# Mutating a minibinder against RNA 2',3'-cyclic phosphodiesterase

The target is RNA 2',3'-cyclic phosphodiesterase from Paenibacillus, possibly a single domain of it. The site consists mostly of strands and loops, where basic side chains lie among aromatic and aliphatic ones. The binder is a helical protein of 63 residues.

Target sequence: MNSTLRLFAAVPLPDYLKESLGGWISGVKNSVPFRKWVHPQDLHITLQFLGEVEGARTPSIEKALETAAARSRSFRLQLGHSGTFGRALSPSILWVGLDGSLEELRFLQKQVEGAMTDVGFQAEERKFKPHVTLARTYQGQAGWDQTELSRHPLPEACLIPWQADRLVLYQSRLGARPMYEPVSSFSLSSVE

Starting binder sequence: RNMTFAEEAYRLAEEFEEEVYEIIEFFEMYGGGGEDDSDFEEAAEEILEMIRELLEELEEYIF

Backbone model:
């Protein structure tokens, strides 16, 4: 029973962006009524959900992720436009998208899925749509208005591109806050 | 540790809610199987709504 872990692979956000975006979340959560706003330490870009996994498989998963990271160069990212998922007037997820070296981000995601096939996971043929989840379950009395966030612009620090230089294997601790704990980290290849 | 039945049910419902969000995010990450996944999106939203209603009901016994 307690031998399984709930795992996923992701690109972490840098500390300054977690801090800046976390400050923005603190400022808007009382005005923009979502049931759950993401803890700043939980902000990330998911590459692949692995689900409930027997803990004994962790070393082989880590080896596969190390291989995927070694095949991928570091690259630049920046936050893009926000959006929602779910019903237009009552979305289940609020997210912010990514801009920058999106081809390299897609390449990294494909390397992760490809390497993970060696350890029993399946690659997905559908197009990968990267994002950062900000909040879950809109609860406003009025229907969601997509222009709501224009009243709450992101801080300038959130607009600065950063160098994505590693991927992380995370464990989900359902019910905890922060919910995600890093298990291991893998550096991407560097030009320098 | 000295949790009532309502407190344990609340905790389990919250964990189920997190699993449902993970499923929704998986489908969002891959385009939800395209536009033909509207039945799934509707079912997921209905399940989230039922979970919220359960949580609100249980709160009457906890808080």
């Amino acid at each position: 029973m307690n031998s399984t872990l709930r795992l996923f692979a992701a690109v972490p956000l840098p500390d300054y962006l977690k801090e800046s975006l976390g400050g923005w979340i603190s400022g808007v959560k009382n005005s923009v009524p979502f049931r759950k706003w993401v803890h700043p330490q939980d902000l990330h870009i998911t590459l692949q959900f692995l689900g409930e996994v027997e803990g004994a498989r962790t070393p082989s998963i880590e080896k596969a992720l190390e291989t995927a990271a070694a095949r991928s160069r570091s690259f630049r990212l920046q936050l893009g436009h926000s959006g929602t998922f779910g019903r237009a007037l009552s979305p289940s997820i609020l997210w912010v998208g990514l801009d920058g070296s999106l081809e390299e981000l897609r390449f990294l995601q494909k390397q992760v899925e490809g390497a993970m096939t060696d350890v029993g996971f399946q690659a997905e043929e559908r197009k990968f749509k990267p994002h950062v989840t900000l909040a879950r379950t809109y609860q406003g009395q009025a229907g969601w208005d997509q222009t709501e966030l224009s009243r709450h612009p992101l801080p300038e620090a959130c607009l600065i591109p950063w160098q994505a230089d590693r991927l992380v294997l995370y464990q989900s601790r359902l019910g905890a806050r922060p919910m995600y704990e890093p298990v291991s980290s893998f550096s991407l290849s560097s030009v320098e | 540790r000295n949790m009532t039945f309502a407190e344990e049910a609340y905790r389990l419902a919250e964990e189920f809610e997190e699993e449902v969000y993970e499923i929704i995010e998986f489908f969002e990450m891959y385009g939800g199987g395209g536009e033909d996944d509207s039945d799934f999106e509707e079912a997921a939203e209905e399940i989230l709504e039922m979970i919220r209603e359960l949580l609100e009901e249980l709160e009457e016994y906890i808080f």

All structures and mutational effects here come from computation, not experiment. Each trial mutates the binder and is compared with the parent sequence, the best design up to that point.

## Trial 1: Glu15 to Asn, Glu17 to Arg, Glu28 to Lys

These helix 1 mutations are predicted to destabilize the complex greatly. In the parent, Glu15 touches target Leu174, Glu17 pairs with target Arg35 and Lys36, and Glu28 hydrogen-bonds to target Trp95. Reversing charges near basic residues may cause repulsion, but the variant cannot be placed reliably. The parent stays.

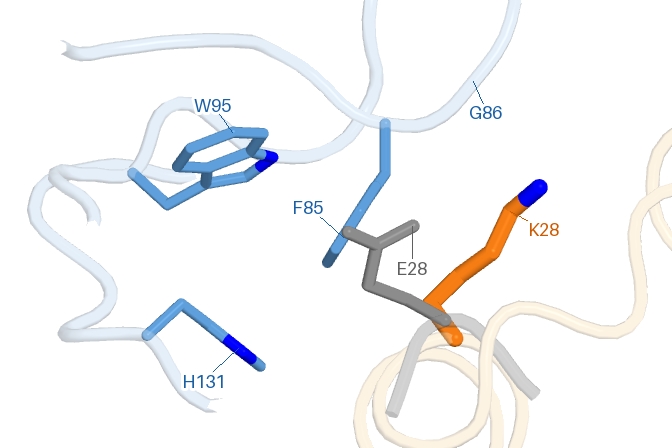
Glu28 to Lys, with the old side chain gray, the new one orange, and target Phe85, Trp95 and His131 blue. Each close-up shows one of several predicted models, with close polar atoms joined by dashes; some don't hold up in repeat predictions, and the text doesn't count them.

## Trial 2: Glu18 to Asp

This helix 1 mutation is predicted to be neutral. The shorter acid keeps the salt bridge to target Lys36 and contact with target Met179, while also reaching target Leu174 and the Gly175 backbone. Packing lost elsewhere may offset these gains. The parent is unchanged.

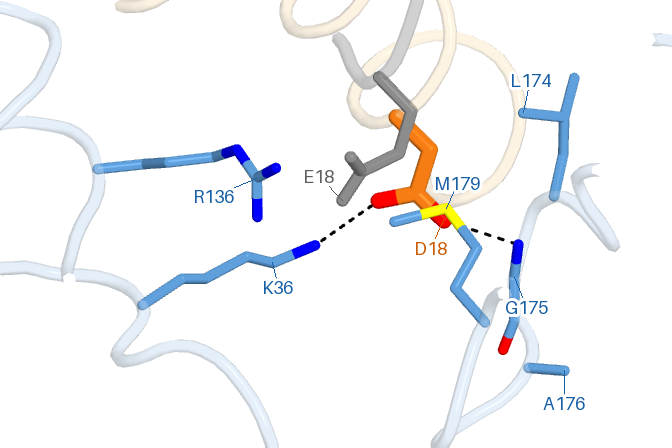
Glu18 to Asp beside target Lys36, Leu174, Gly175 and Met179.

## Trial 3: Glu15 to Met, Glu18 to Ile, Ile24 to Tyr

This helix 1 variant is predicted to bind far worse and is dropped. Ile18 cannot form the salt bridge to target Lys36, and tyrosine may be too bulky where Ile24 meets target Phe85 and Ile93. Without a dependable model of the complex, the cause remains uncertain.

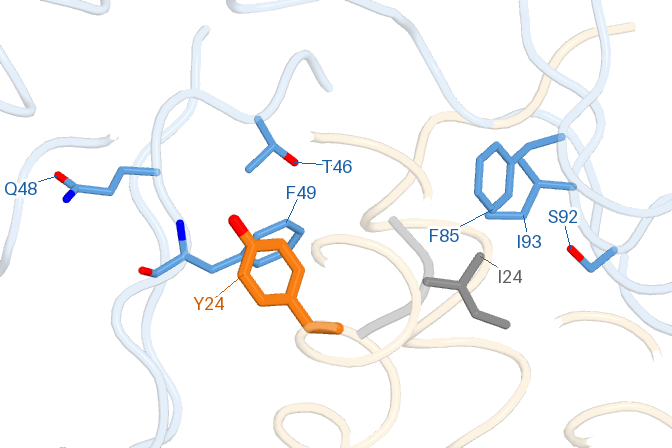
Ile24 to Tyr, laid onto the parent's pose, near target Phe85 and Ile93.

## Trial 4: Glu19 to Tyr, Glu22 to Lys, Glu25 to Leu

Together these are predicted to be strongly deleterious. On the parent's helix 1, Glu19 and Glu22 pair with target Arg6, and Glu25 with target Arg136. Removing those acids and adding a lysine probably spoils the charge match, although no trustworthy arrangement emerges to show it. The parent stays.

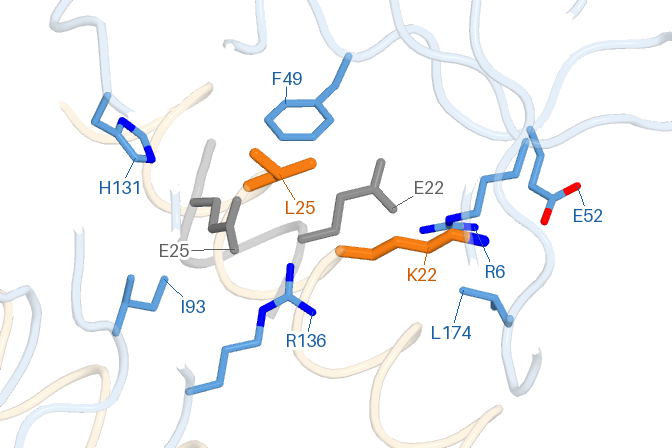
Glu25 to Leu and Glu22 to Lys, laid onto the parent's pose, with target Arg6, Phe49 and Arg136.

## Trial 5: Glu22 to Gln, Glu25 to Asp

The pair is predicted to destabilize the complex greatly and is discarded. Gln22 gives up target Arg6 and Phe49 for a hydrogen bond to target Ser172. Asp25 still hydrogen-bonds to target Thr133 but loses target Arg136, Phe49 and Ile93. Aspartate is one methylene shorter than glutamate, so reach may matter as well as charge.

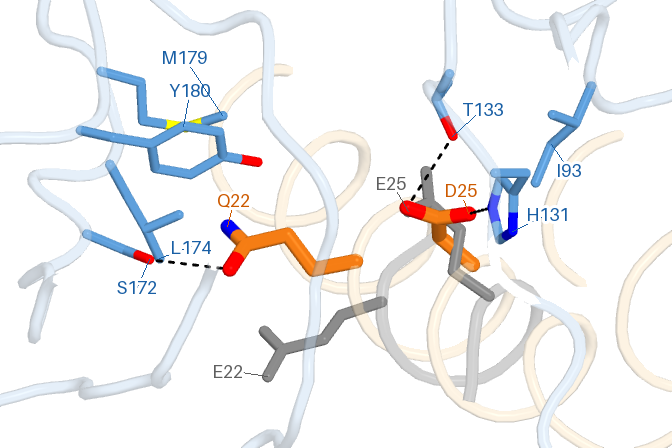
Glu25 to Asp and Glu22 to Gln with target Ile93, Thr133 and Ser172.

## Trial 6: Tyr21 to Leu, Met29 to Ala, Glu49 to Asp

This variant is predicted to bind far worse. At the end of helix 1, Ala29 keeps a backbone hydrogen bond to target Lys129 but loses methionine's packing against target Thr46, Leu47, Phe49 and Phe128, plausibly leaving a hollow. Leu21 loses the hydrogen bond to target Thr137, while Asp49 on helix 2 gains a salt bridge to target Arg87. None is kept.

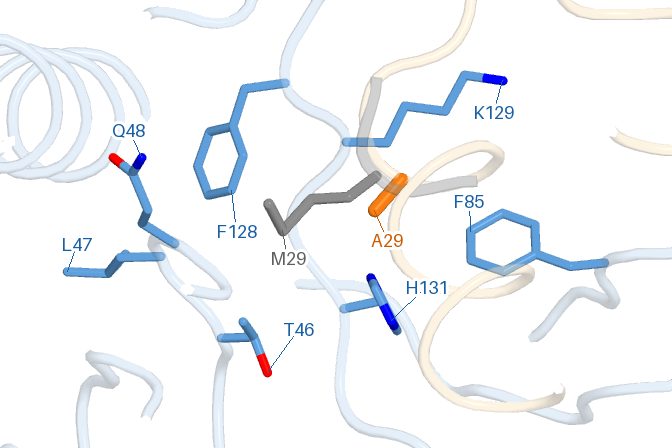
Met29 to Ala among target Thr46, Leu47, Phe128 and Lys129.

## Trial 7: Glu19 to Asp, Glu45 to Asp, Leu48 to Val

Shortening these side chains is predicted to be deleterious. Asp19 keeps its salt bridge to target Arg6 but no longer packs against it or target Leu174. On helix 2, Asp45 loses target Gly86, and position 48 only grazes the target either way. Looser packing may be responsible. The parent stays.

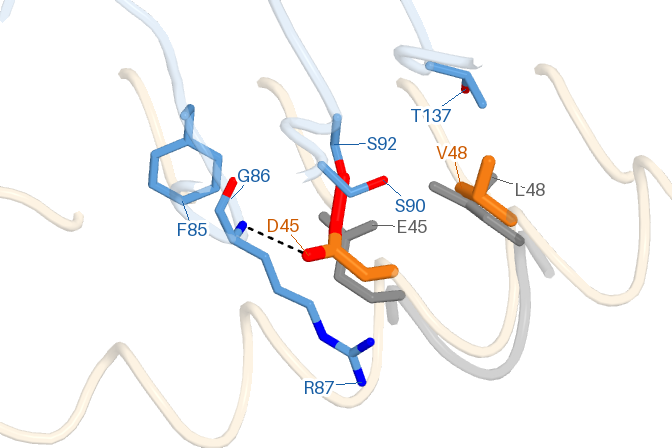
Glu45 to Asp and Leu48 to Val near target Gly86, Arg87, Ser92 and Thr137.

## Trial 8: Glu28 to Phe

This mutation is predicted to stabilize the complex. Glu28 lies against target Phe85 and His131 and hydrogen-bonds to target Trp95. Phenylalanine forfeits that bond but packs against all of them and target Ile93. A ring probably suits this largely nonpolar patch better than a carboxylate, which is costly to remove from water. Phe28 enters the parent sequence.

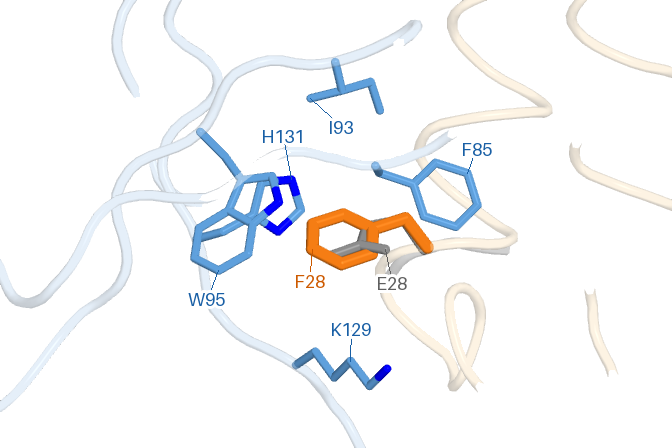
Glu28 to Phe with target Phe85, Ile93, Trp95 and His131.

## Trial 9: Met29 to Ser, Gly32 to Gln, Gly33 to Met

The combination is predicted to be strongly deleterious and is dropped. Ser29 retains the backbone bond to target Lys129 but loses target Thr46, Phe49 and Phe128, much as alanine does. The new loop residues make little contact, and replacing glycines may also restrict the loop's shape.

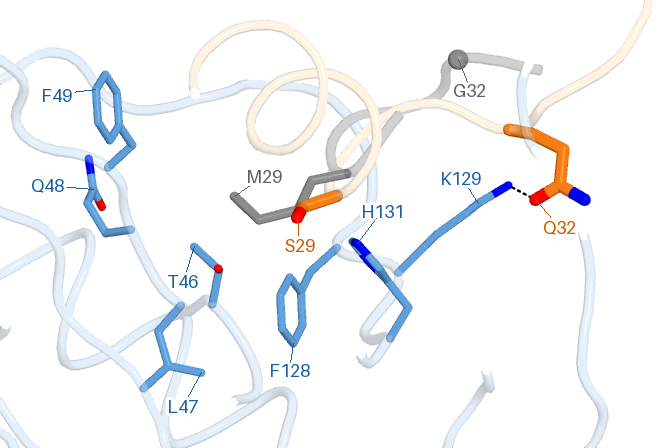
Met29 to Ser and Gly32 to Gln near target Thr46, Phe49, Phe128 and Lys129.

## Trial 10: Phe26 to Glu, Arg52 to His

This variant is predicted to bind better. Position 26 on helix 1 still rests against target Phe49. On helix 2, Arg52 only brushes target Gln139, whereas His52 hydrogen-bonds to target Arg35 and packs against it and target Thr137. Shedding positive charge may ease the approach to this basic surface, though neither mutation is tested alone. Both are carried forward.

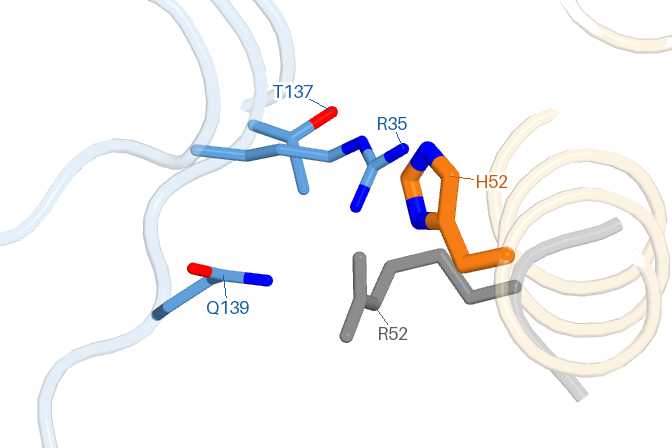
Arg52 to His with target Arg35, Thr137 and Gln139.

## Trial 11: Glu22 to Gln

Alone, this mutation is predicted to be neutral. The amide still lies against target Phe49 but loses the salt bridge to target Arg6. That bridge seems dispensable, perhaps because binder Glu19 also pairs with the arginine. The parent keeps Glu22.

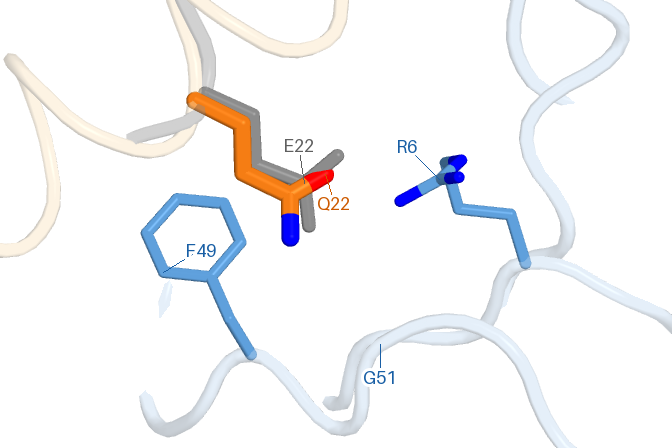
Glu22 to Gln beside target Arg6 and Phe49.

## Trial 12: Glu15 to Ile, Glu22 to Gln, Glu25 to Asp

These mutations are predicted to destabilize the complex and are not kept. Ile15 preserves contact with target Leu174, and Gln22 behaves as in trial 11. Asp25 holds target Arg136 this time but loses target Thr133. Together with trial 5, this suggests that aspartate struggles to reach both partners, although it is not tested alone.

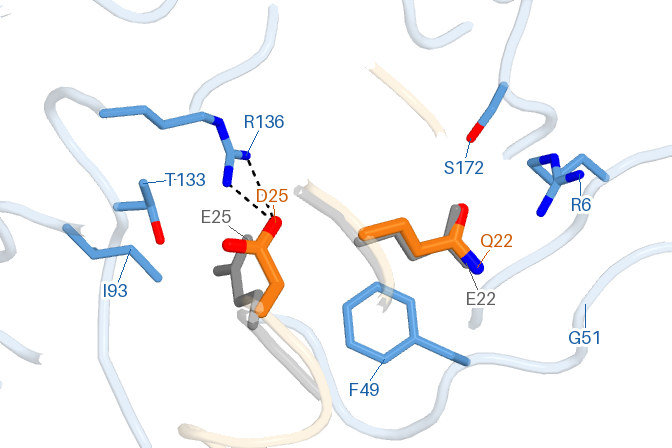
Glu25 to Asp and Glu22 to Gln with target Arg6, Phe49, Thr133 and Arg136.

## Trial 13: Glu18 to Ala

The variant is predicted to bind about as well as the parent, which stays. Ala18 loses the salt bridge to target Lys36 but touches target Leu174 and Met179. The charge appears optional here, possibly because binder Glu17 can engage the same lysine.

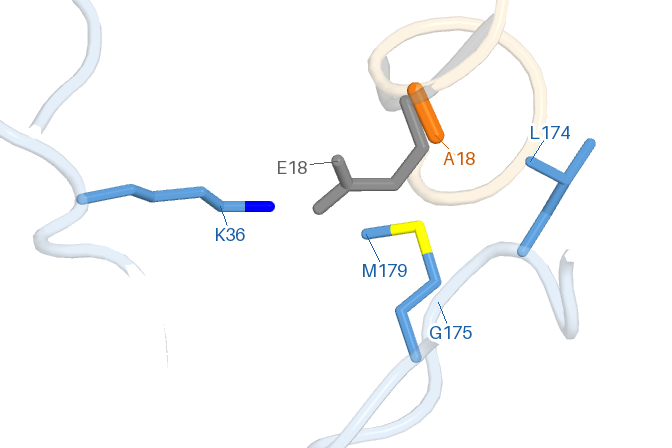
Glu18 to Ala near target Lys36, Leu174 and Met179.

## Trial 14: Glu18 to Asp, Tyr21 to Glu, Glu56 to Asp

This set is predicted to be beneficial. Asp18 repeats its contacts from trial 2. Glu21 gives up target Thr137, stays against target Arg136 and gains a salt bridge to target Lys36. On helix 2, Asp56 pairs with target Arg35, where Glu56 has no consistent partner. Better charge pairing is a plausible reason, but the individual contributions are unresolved. All three enter the parent sequence.

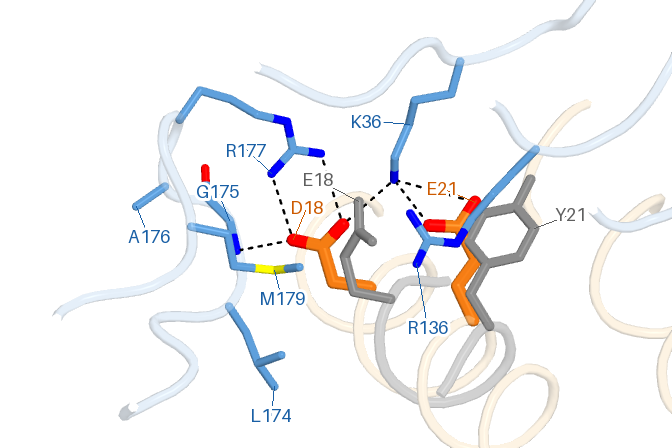
Glu18 to Asp and Tyr21 to Glu with target Lys36, Arg136, Gly175 and Met179.

## Trial 15: Glu22 to Gln, Ala44 to Leu

The pair is predicted to be neutral. Gln22 again loses target Arg6 while keeping target Phe49 and a hydrogen bond to target Ser172. Position 44 on helix 2 makes no lasting target contact with either side chain. The parent is unchanged.

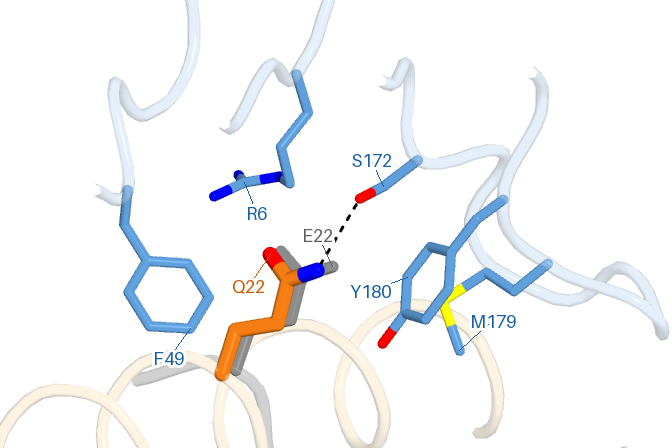
Glu22 to Gln with target Arg6, Phe49 and Ser172.

## Trial 16: Phe28 to Val, Gly32 to Trp, Asp56 to Gln

This variant is predicted to bind worse and is dropped. Val28 keeps target Phe85 and trades target Gly86 for His131, while Trp32 in the loop only skims the surface. Gln56 loses the salt bridge to target Arg35. Removing the ring, the charge or both could explain the result.

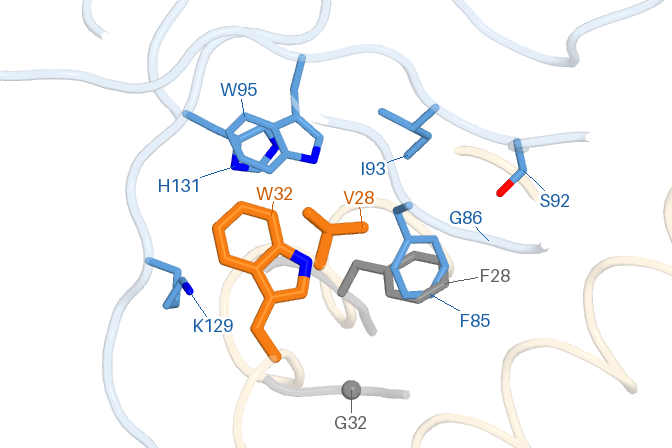
Phe28 to Val and Gly32 to Trp near target Phe85, Gly86, Lys129 and His131.

## The final design

The best design comes from trial 14 and is predicted to bind far better than the start. It carries Glu18 to Asp, Tyr21 to Glu, Phe26 to Glu, Glu28 to Phe, Arg52 to His and Glu56 to Asp.

Final binder sequence: RNMTFAEEAYRLAEEFEDEVEEIIEEFFMYGGGGEDDSDFEEAAEEILEMIHELLDELEEYIF

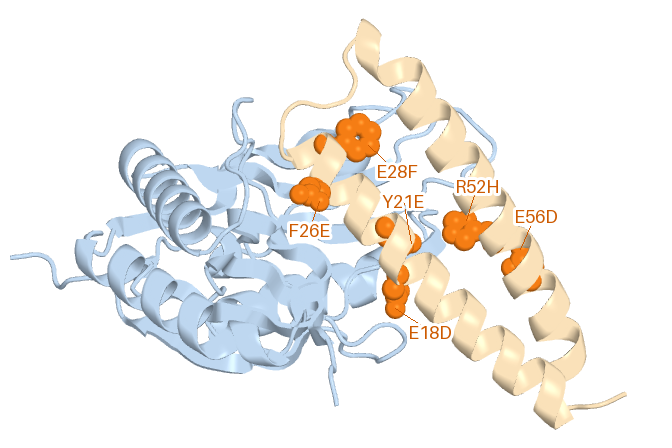
The final complex, with the target pale blue, the binder pale orange and side chains that differ from the start as orange spheres.

## What this target wants

The predictions favor an acidic helix 1 with a hydrophobic end. Binder Glu19 pairs with target Arg6, acids at 17, 18 and 21 meet target Lys36, and Glu25 spans target Thr133 and Arg136. The charges at 18 and 22 are individually dispensable.

An aromatic ring at binder position 28, against target Phe85, is the only gain isolated by a single mutation. Combined mutations suggest keeping Met29 against target Phe49 and Phe128, and placing His52 and Asp56 beside target Arg35.

The predictions disfavor combinations that turn helix 1 acids into bases, shorten Glu25, shrink Met29 or replace the loop glycines with larger residues.